# A nanobody against a DUF5659 domain-containing protein, replacement by replacement

The surface that this nanobody covered on its target, a DUF5659 domain-containing protein, ran from a largely looped N-terminal segment, along a helix rich in glutamate, to a neighbouring patch of strands. All structures and outcomes here were computed rather than measured, and real binding may differ.

Target sequence: MIMLKGDDHLNNNTLESLKEMYEQGYRCIRTENENGTMKIYLKNFETEKTDTIFTNNQEEMSQISQYIHSVREG

Starting nanobody: QLQLVESGGGLVQAGGSMRLSCAASGSTVFGWKGWHRQAPGKQRELVAAILSGTIYYDDSVKGRFTISRDNTKNTVYLQMNSLKVEDTAVYYCARVSHTPYGRKTYWGQGTQVTVSS

Here is the predicted structure of the unmutated complex.
């Protein structure tokens, strides 16, 4: 077992993960809200790779929706 | 499967500089990209990590080390300036992913950095 110091600073952040995916060419193709969880479906149209990310944090859901809208507007 | 390969390590005098590189290949894994180090007899410790616009540095390296990335080459860099003997360690490139099944860390094989006085 590898003992790790400082690793607790690397918390999950769905909004920042989305921004990273957008930097790499992914775009949101669909969102779904089910049982308090937002699912964000993404596709990189140059590579055809897909992925899905999740959040159940309401503040993040608003921020994510705003980010997706702002990129689409352009 | 994601593969991480470190390069750039070696021997350097105290006060000197060195740049480490981490090339990623294979599967795409999103998440924190970073560097850890482990000196003999000590725990592996987080040195620096980057996720999109957020950067973390350990207090012991702030102002001396800079993490950066080149998305076109799937490569993460660690620029190390004003090196000290206490920076001597094996430096590991890492990716930390958060999935619905939990947190998972991917490691490279490590590159030795030796700082001589």

Residues are numbered sequentially along each chain, without an antibody numbering scheme.

In the starting model, the binder's framework residues R44 and L46 formed backbone hydrogen bonds with target K5, while its W32, L46, A49 and V96 gathered around target L10. CDR1 and CDR2 lay against the acidic helix, which carried target E16, E20 and E23. CDR3 reached from target D7 to F54. Each round began from the parent, meaning the best design up to that point.

## Round 1: G31R

When G31R was introduced into the starting design, predicted binding was greatly weakened. The backbone of G31, in CDR1, had hydrogen-bonded to target E20. The arginine variant could not be placed reliably, so its contacts were unknown. A positive charge might seem suited to an acidic helix, but there may have been no room for so long a side chain.

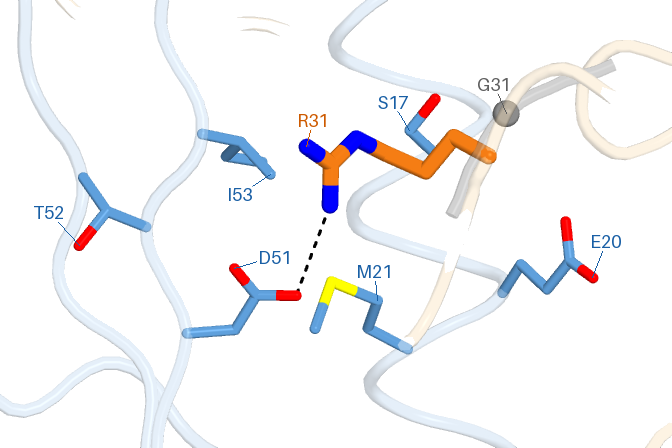
G31R near target S17, E20 and M21, with the old side chain in gray, the new one in orange and target residues in blue. Only one of the repeated predictions is pictured each time, with dashes for its possible hydrogen bonds; the text counts only contacts that most of the models share.

## Round 2: L51Y

With L51Y, recognition of the target was expected to deteriorate. The CDR2 leucine had rested against target E16, and no dependable arrangement of the complex emerged with tyrosine. The larger, rigid ring possibly fitted poorly against the helix.

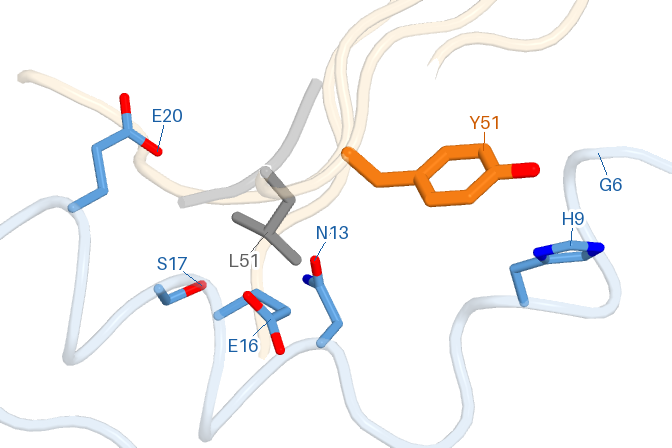
L51Y near target N13, E16 and S17.

## Round 3: V29T/H98Y

The binder carrying V29T/H98Y roughly matched the parent in predicted binding. Position 29, in CDR1, made no lasting target contact with either side chain. In CDR3, tyrosine preserved the histidine's hydrogen bond to the target L10 backbone and its contacts with N11 and N12, and also reached target F54. One polar aromatic ring apparently stood in for another, but neither replacement was kept.

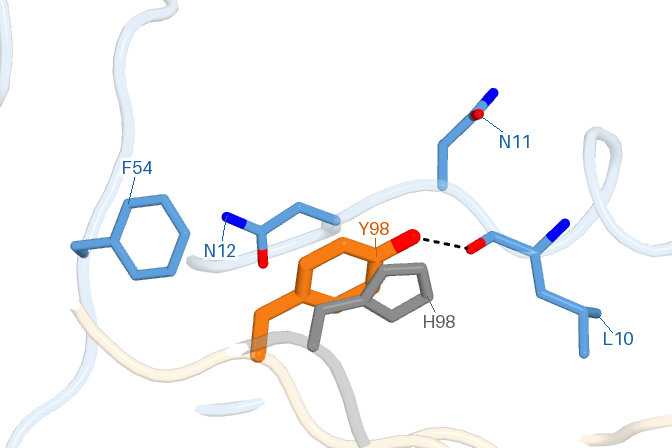
H98Y with target L10, N11, N12 and F54.

## Round 4: S52F

The computed effect of S52F was strongly favorable. In CDR2, serine had touched only target E16, to which it hydrogen-bonded. Phenylalanine lay along target E16, K19, E20 and E23, while binder T54 supplied a new hydrogen bond to E16. Glutamate and lysine have nonpolar stems beneath their charged tips, and covering these with a ring probably explained the gain. This variant became the parent.

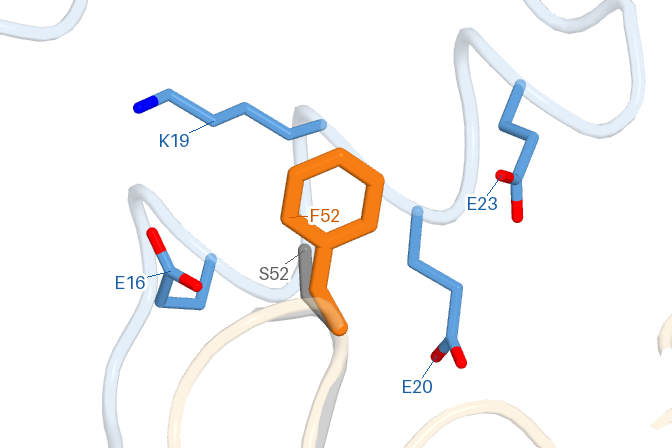
S52F with target E16, K19, E20 and E23.

## Round 5: V96L/R103N

Upon V96L/R103N, both in CDR3, the complex was predicted to form less readily. Leucine touched target L10 as valine had. Asparagine, however, lost the arginine's salt bridge to target D7 and its hydrogen bond to that residue's backbone, and binder Q43 parted from target K5. The lost D7 interactions were a plausible cause, although the two replacements were not separated.

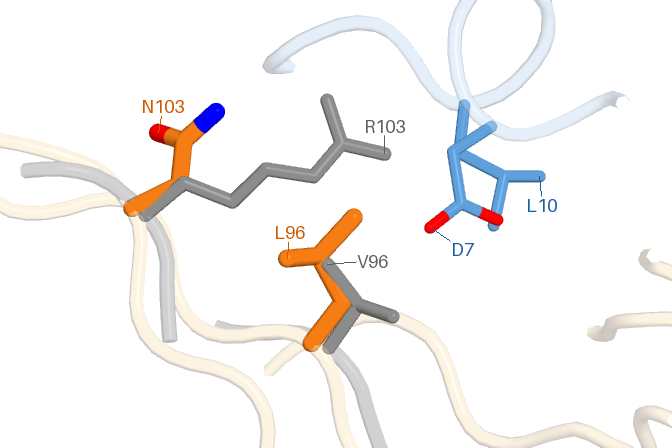
V96L/R103N with target D7 and L10.

## Round 6: R103G

The R103G variant looked like a worse binder than the parent in the prediction. Glycine retained none of the contacts with target D7. Elsewhere, binder Q43 and R44 lost interactions with target K5, and binder V96 left target L10. This suggested that the arginine both paired with an acid and helped seat the target's N-terminal segment.

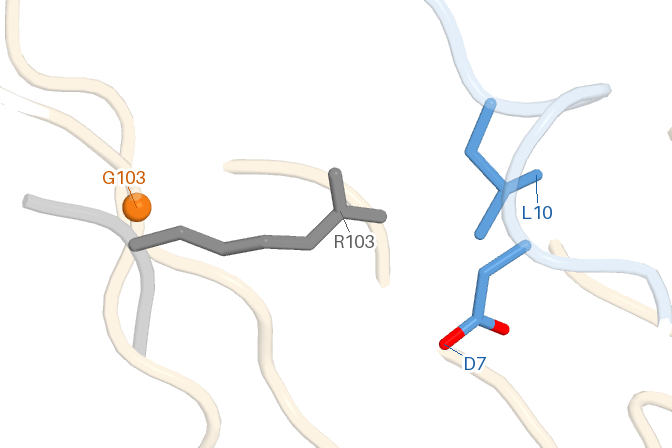
R103G with target D7 and L10.

## Round 7: F30S/V96D

When F30S/V96D was introduced, modelled binding weakened. F30, in CDR1, had covered target E20, M21, Q24 and Y26, whereas serine touched S17 and M21. Aspartate at binder position 96 gave up target L10, a nonpolar neighbour ill suited to a charge. Binder H98 and R103 also lost hydrogen bonds to the target backbone, and new bonds from binder F52 and R69 to target E20 evidently did not compensate. Either replacement could have contributed.

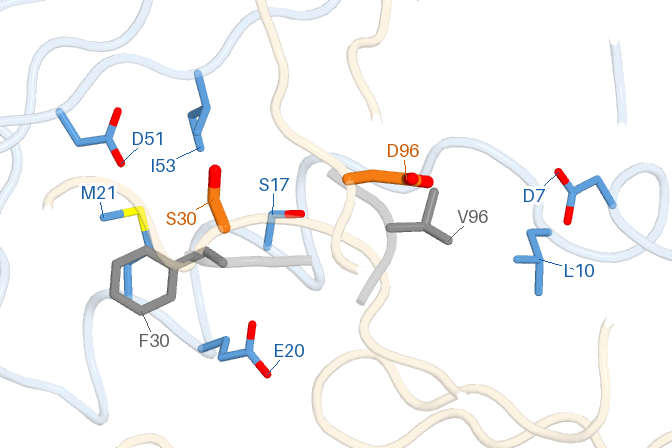
F30S/V96D with target L10, S17, E20 and M21.

## Round 8: F30T/L51H

With F30T/L51H, recognition was expected to deteriorate sharply. Two hydrophobic side chains that had met the target helix, F30 around target M21 and L51 at target E16, became more polar together. The resulting complex was too uncertain to reveal new contacts or to divide the blame.

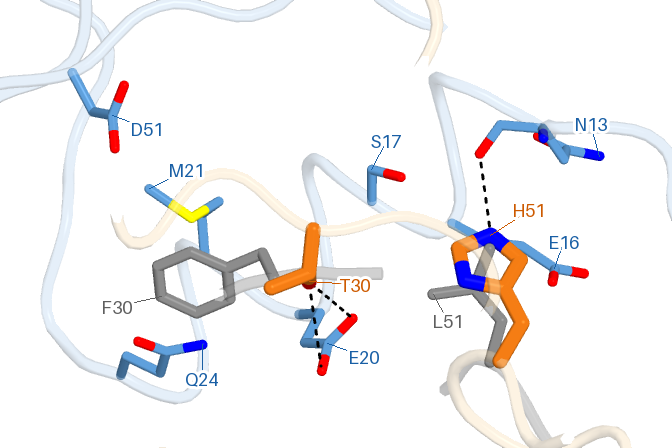
F30T/L51H near target E16, E20, M21 and Q24.

## Round 9: P100F

The binder carrying P100F was computed to bind about as well as the parent. The CDR3 proline had leaned on target F54, and phenylalanine met target K39 instead. Trading one strand contact for another apparently brought no net benefit, and the parent stayed unchanged.

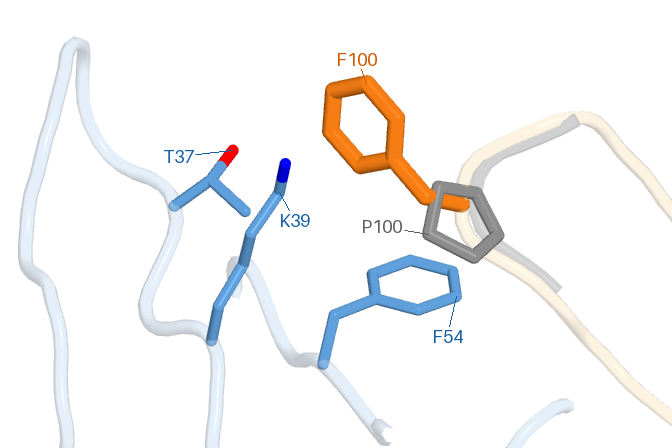
P100F with target T37, K39 and F54.

## Round 10: L51D

L51D was strongly unfavorable in the prediction. The leucine had sat against target E16, but the aspartate variant yielded no trustworthy binding geometry. Losing nonpolar surface while placing a negative charge beside a glutamate was a likely explanation.

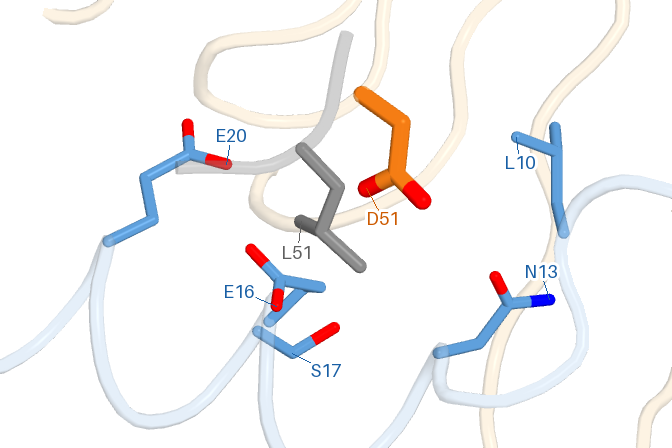
L51D near target L10, E16 and E20.

## Round 11: F52S/R103K

Upon F52S/R103K, the complex was predicted to form far less readily. Serine regained its hydrogen bond to target E16, but binder T54 lost its own, and the ring's contacts with target K19, E20 and E23 vanished. Lysine kept the salt bridge to target D7 without the arginine's other interactions. Given round 4, removing the ring probably accounted for much of the loss, leaving the lysine's share unknown.

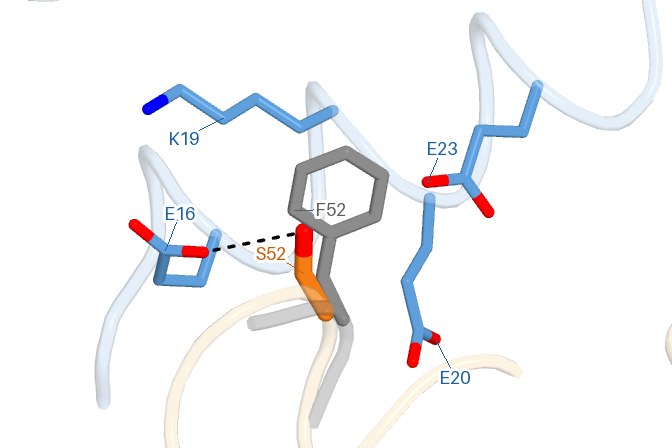
F52S with target E16, K19, E20 and E23.

## Round 12: W32L/A49F

The W32L/A49F variant was modelled as a much worse binder than the parent. W32 in CDR1 and A49 in CDR2 had both touched target L10, and the tryptophan had hydrogen-bonded to the target N11 backbone. New contacts could not be assigned reliably. A leucine side chain cannot donate that bond, and phenylalanine may have crowded the space that alanine occupied.

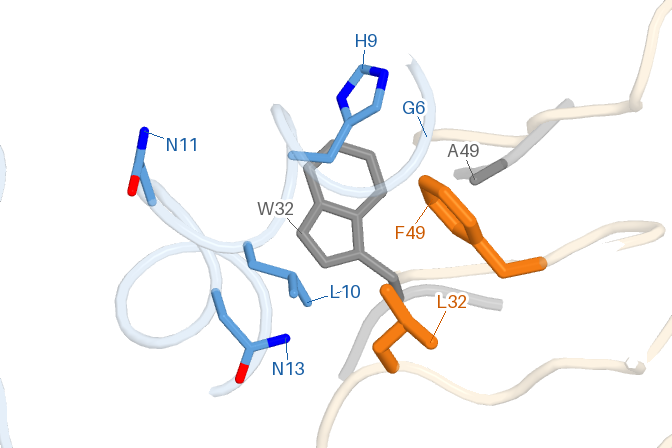
W32L/A49F near target H9, L10 and N11.

## Round 13: L51V

When L51V was introduced, predicted binding fell steeply. Valine touched target L10 and N12 as well as the original E16, but the whole binder shifted. Its F30 and G31 gained backbone hydrogen bonds to the helix, while its W32 lost the bond to target N11 and its Q43 and R44 lost interactions with target K5. Since even this conservative replacement fared badly, leucine's particular shape seemed to matter in positioning the binder.

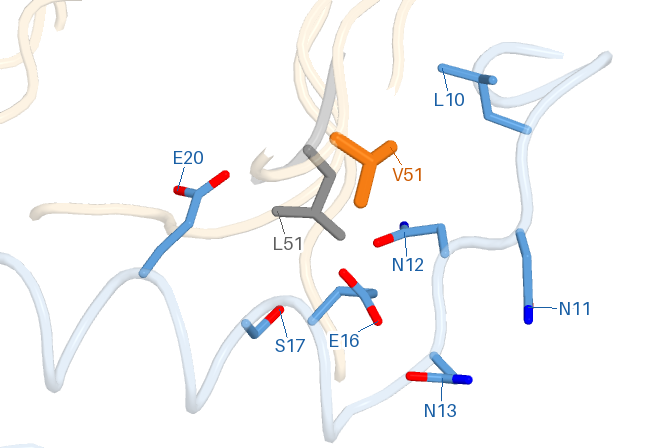
L51V with target L10, N12 and E16.

## Round 14: F52V

With F52V, recognition was expected to decline. Valine still met target E16, K19 and E20 but fell short of E23. Backbone hydrogen bonds appeared from binder V52 to target E16 and from binder G31 to target E20, yet they apparently could not make up for the ring's broader coverage.

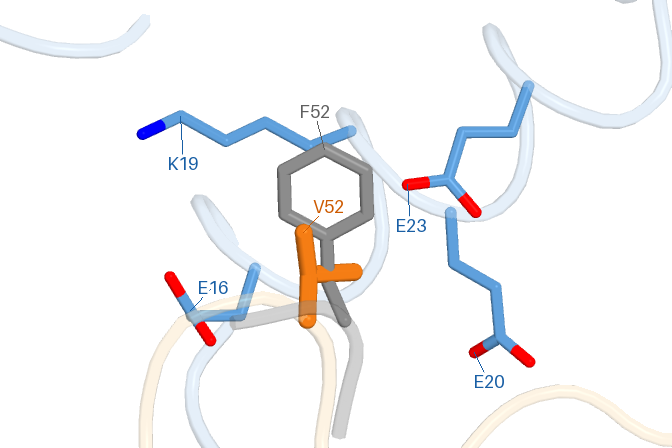
F52V with target E16, K19, E20 and E23.

## Round 15: H98S

The binder carrying H98S underperformed the parent in computed binding. Serine only grazed target N12, losing the histidine's hydrogen bond to the target L10 backbone and its contact with N11. The salt bridge between binder R103 and target D7 also disappeared. Taken with the tyrosine of round 3, this suggested that position 98 needed enough bulk and reach to engage the loop.

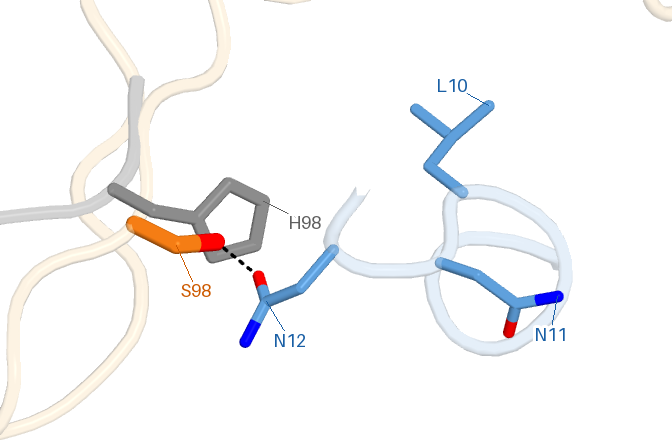
H98S with target L10, N11 and N12.

## Round 16: F30D

The predicted effect of F30D was strongly unfavorable. Phenylalanine had spanned target E20, M21, Q24 and Y26, whereas the aspartate variant's placement was uncertain. A carboxylate was presumably a poor neighbour for both the nonpolar M21 and the acidic E20.

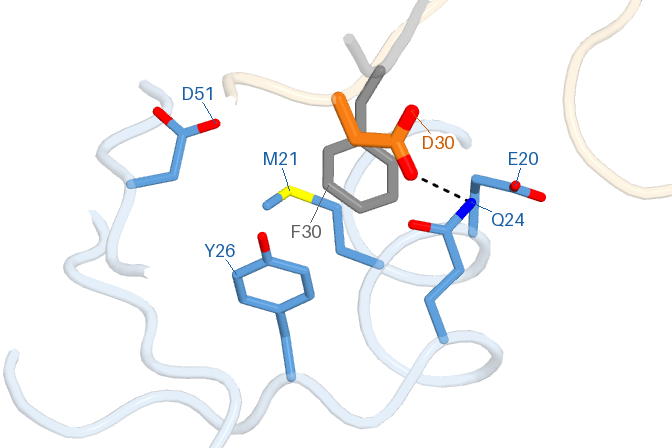
F30D near target E20, M21, Q24 and Y26.

## Round 17: F30V/P100M

Upon F30V/P100M, the complex was predicted to form more readily. Valine kept target M21 and gained S17, giving up E20, Q24 and Y26. The flexible methionine reached both target K39 and F54, where proline and phenylalanine had each met only one. Serine at binder position 30 had touched the same residues as valine in a pair that fared worse, so those contacts alone did not explain the gain. Neither replacement was tested separately, and both passed into the new parent.

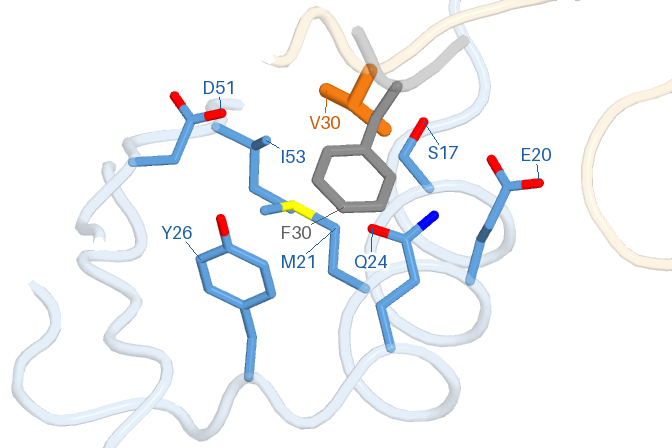
F30V with target S17, E20, M21, Q24 and Y26.

## Round 18: F52S/H98D

The F52S/H98D variant looked far worse than the new parent in predicted binding. Serine again engaged only target E16, and binder T54 and N71 lost hydrogen bonds to target E16 and E23, respectively. Aspartate still touched target N12 but lost N11 and the histidine's bonds to the target L10 and N12 backbones. Both replacements plausibly contributed, and neither was kept.

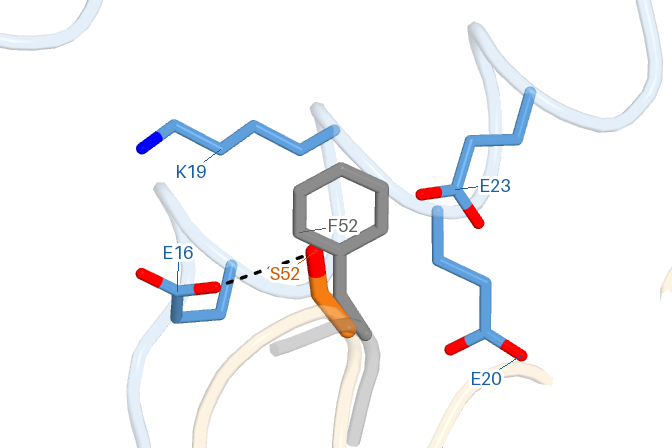
F52S beside target E16, K19, E20 and E23.

## The resulting design

The best design overall came from round 17 and carried F30V/S52F/P100M. Its predicted binding was far better than that of the starting nanobody, with moderate confidence in the modelled interface.

Final nanobody: QLQLVESGGGLVQAGGSMRLSCAASGSTVVGWKGWHRQAPGKQRELVAAILFGTIYYDDSVKGRFTISRDNTKNTVYLQMNSLKVEDTAVYYCARVSHTMYGRKTYWGQGTQVTVSS

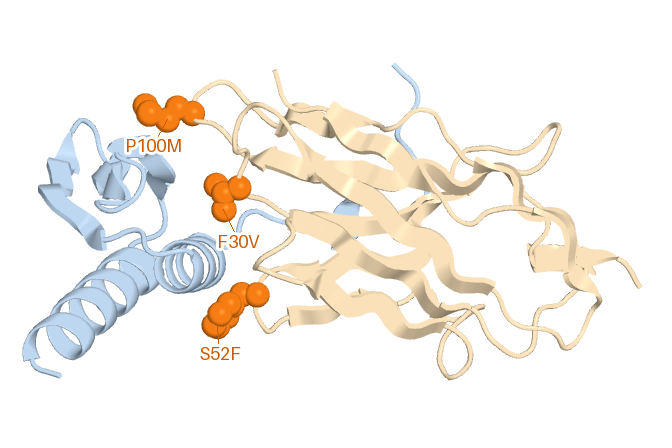
The whole final complex, with the target in pale blue, the binder in pale orange and the side chains of F30V/S52F/P100M as orange spheres.

## What this target wants from a binder

Along the acidic helix, the predictions favored nonpolar side chains of suitable shape. Phenylalanine at binder position 52, lying across target E16, K19, E20 and E23, outdid both valine and serine. Leucine at binder position 51 was preferred to every alternative tried. Binder position 30 accommodated phenylalanine or valine against target M21, the valine being favored together with a methionine at position 100 that spanned target K39 and F54.

At the N-terminal segment, the predictions favored a hydrogen-bonding ring at binder position 98 and arginine at 103, facing target D7. The best design also retained its W32, A49 and V96 around target L10, although these were changed only in pairs. The framework's backbone bonds to target K5 and the salt bridges from binder K33 and R69 to the helix were present but never directly tested.

The changes to avoid, according to the predictions, were aspartate at binder positions 30 and 51 (and possibly 96 and 98), arginine in place of G31, and shorter side chains at 51, 52, 98 or 103.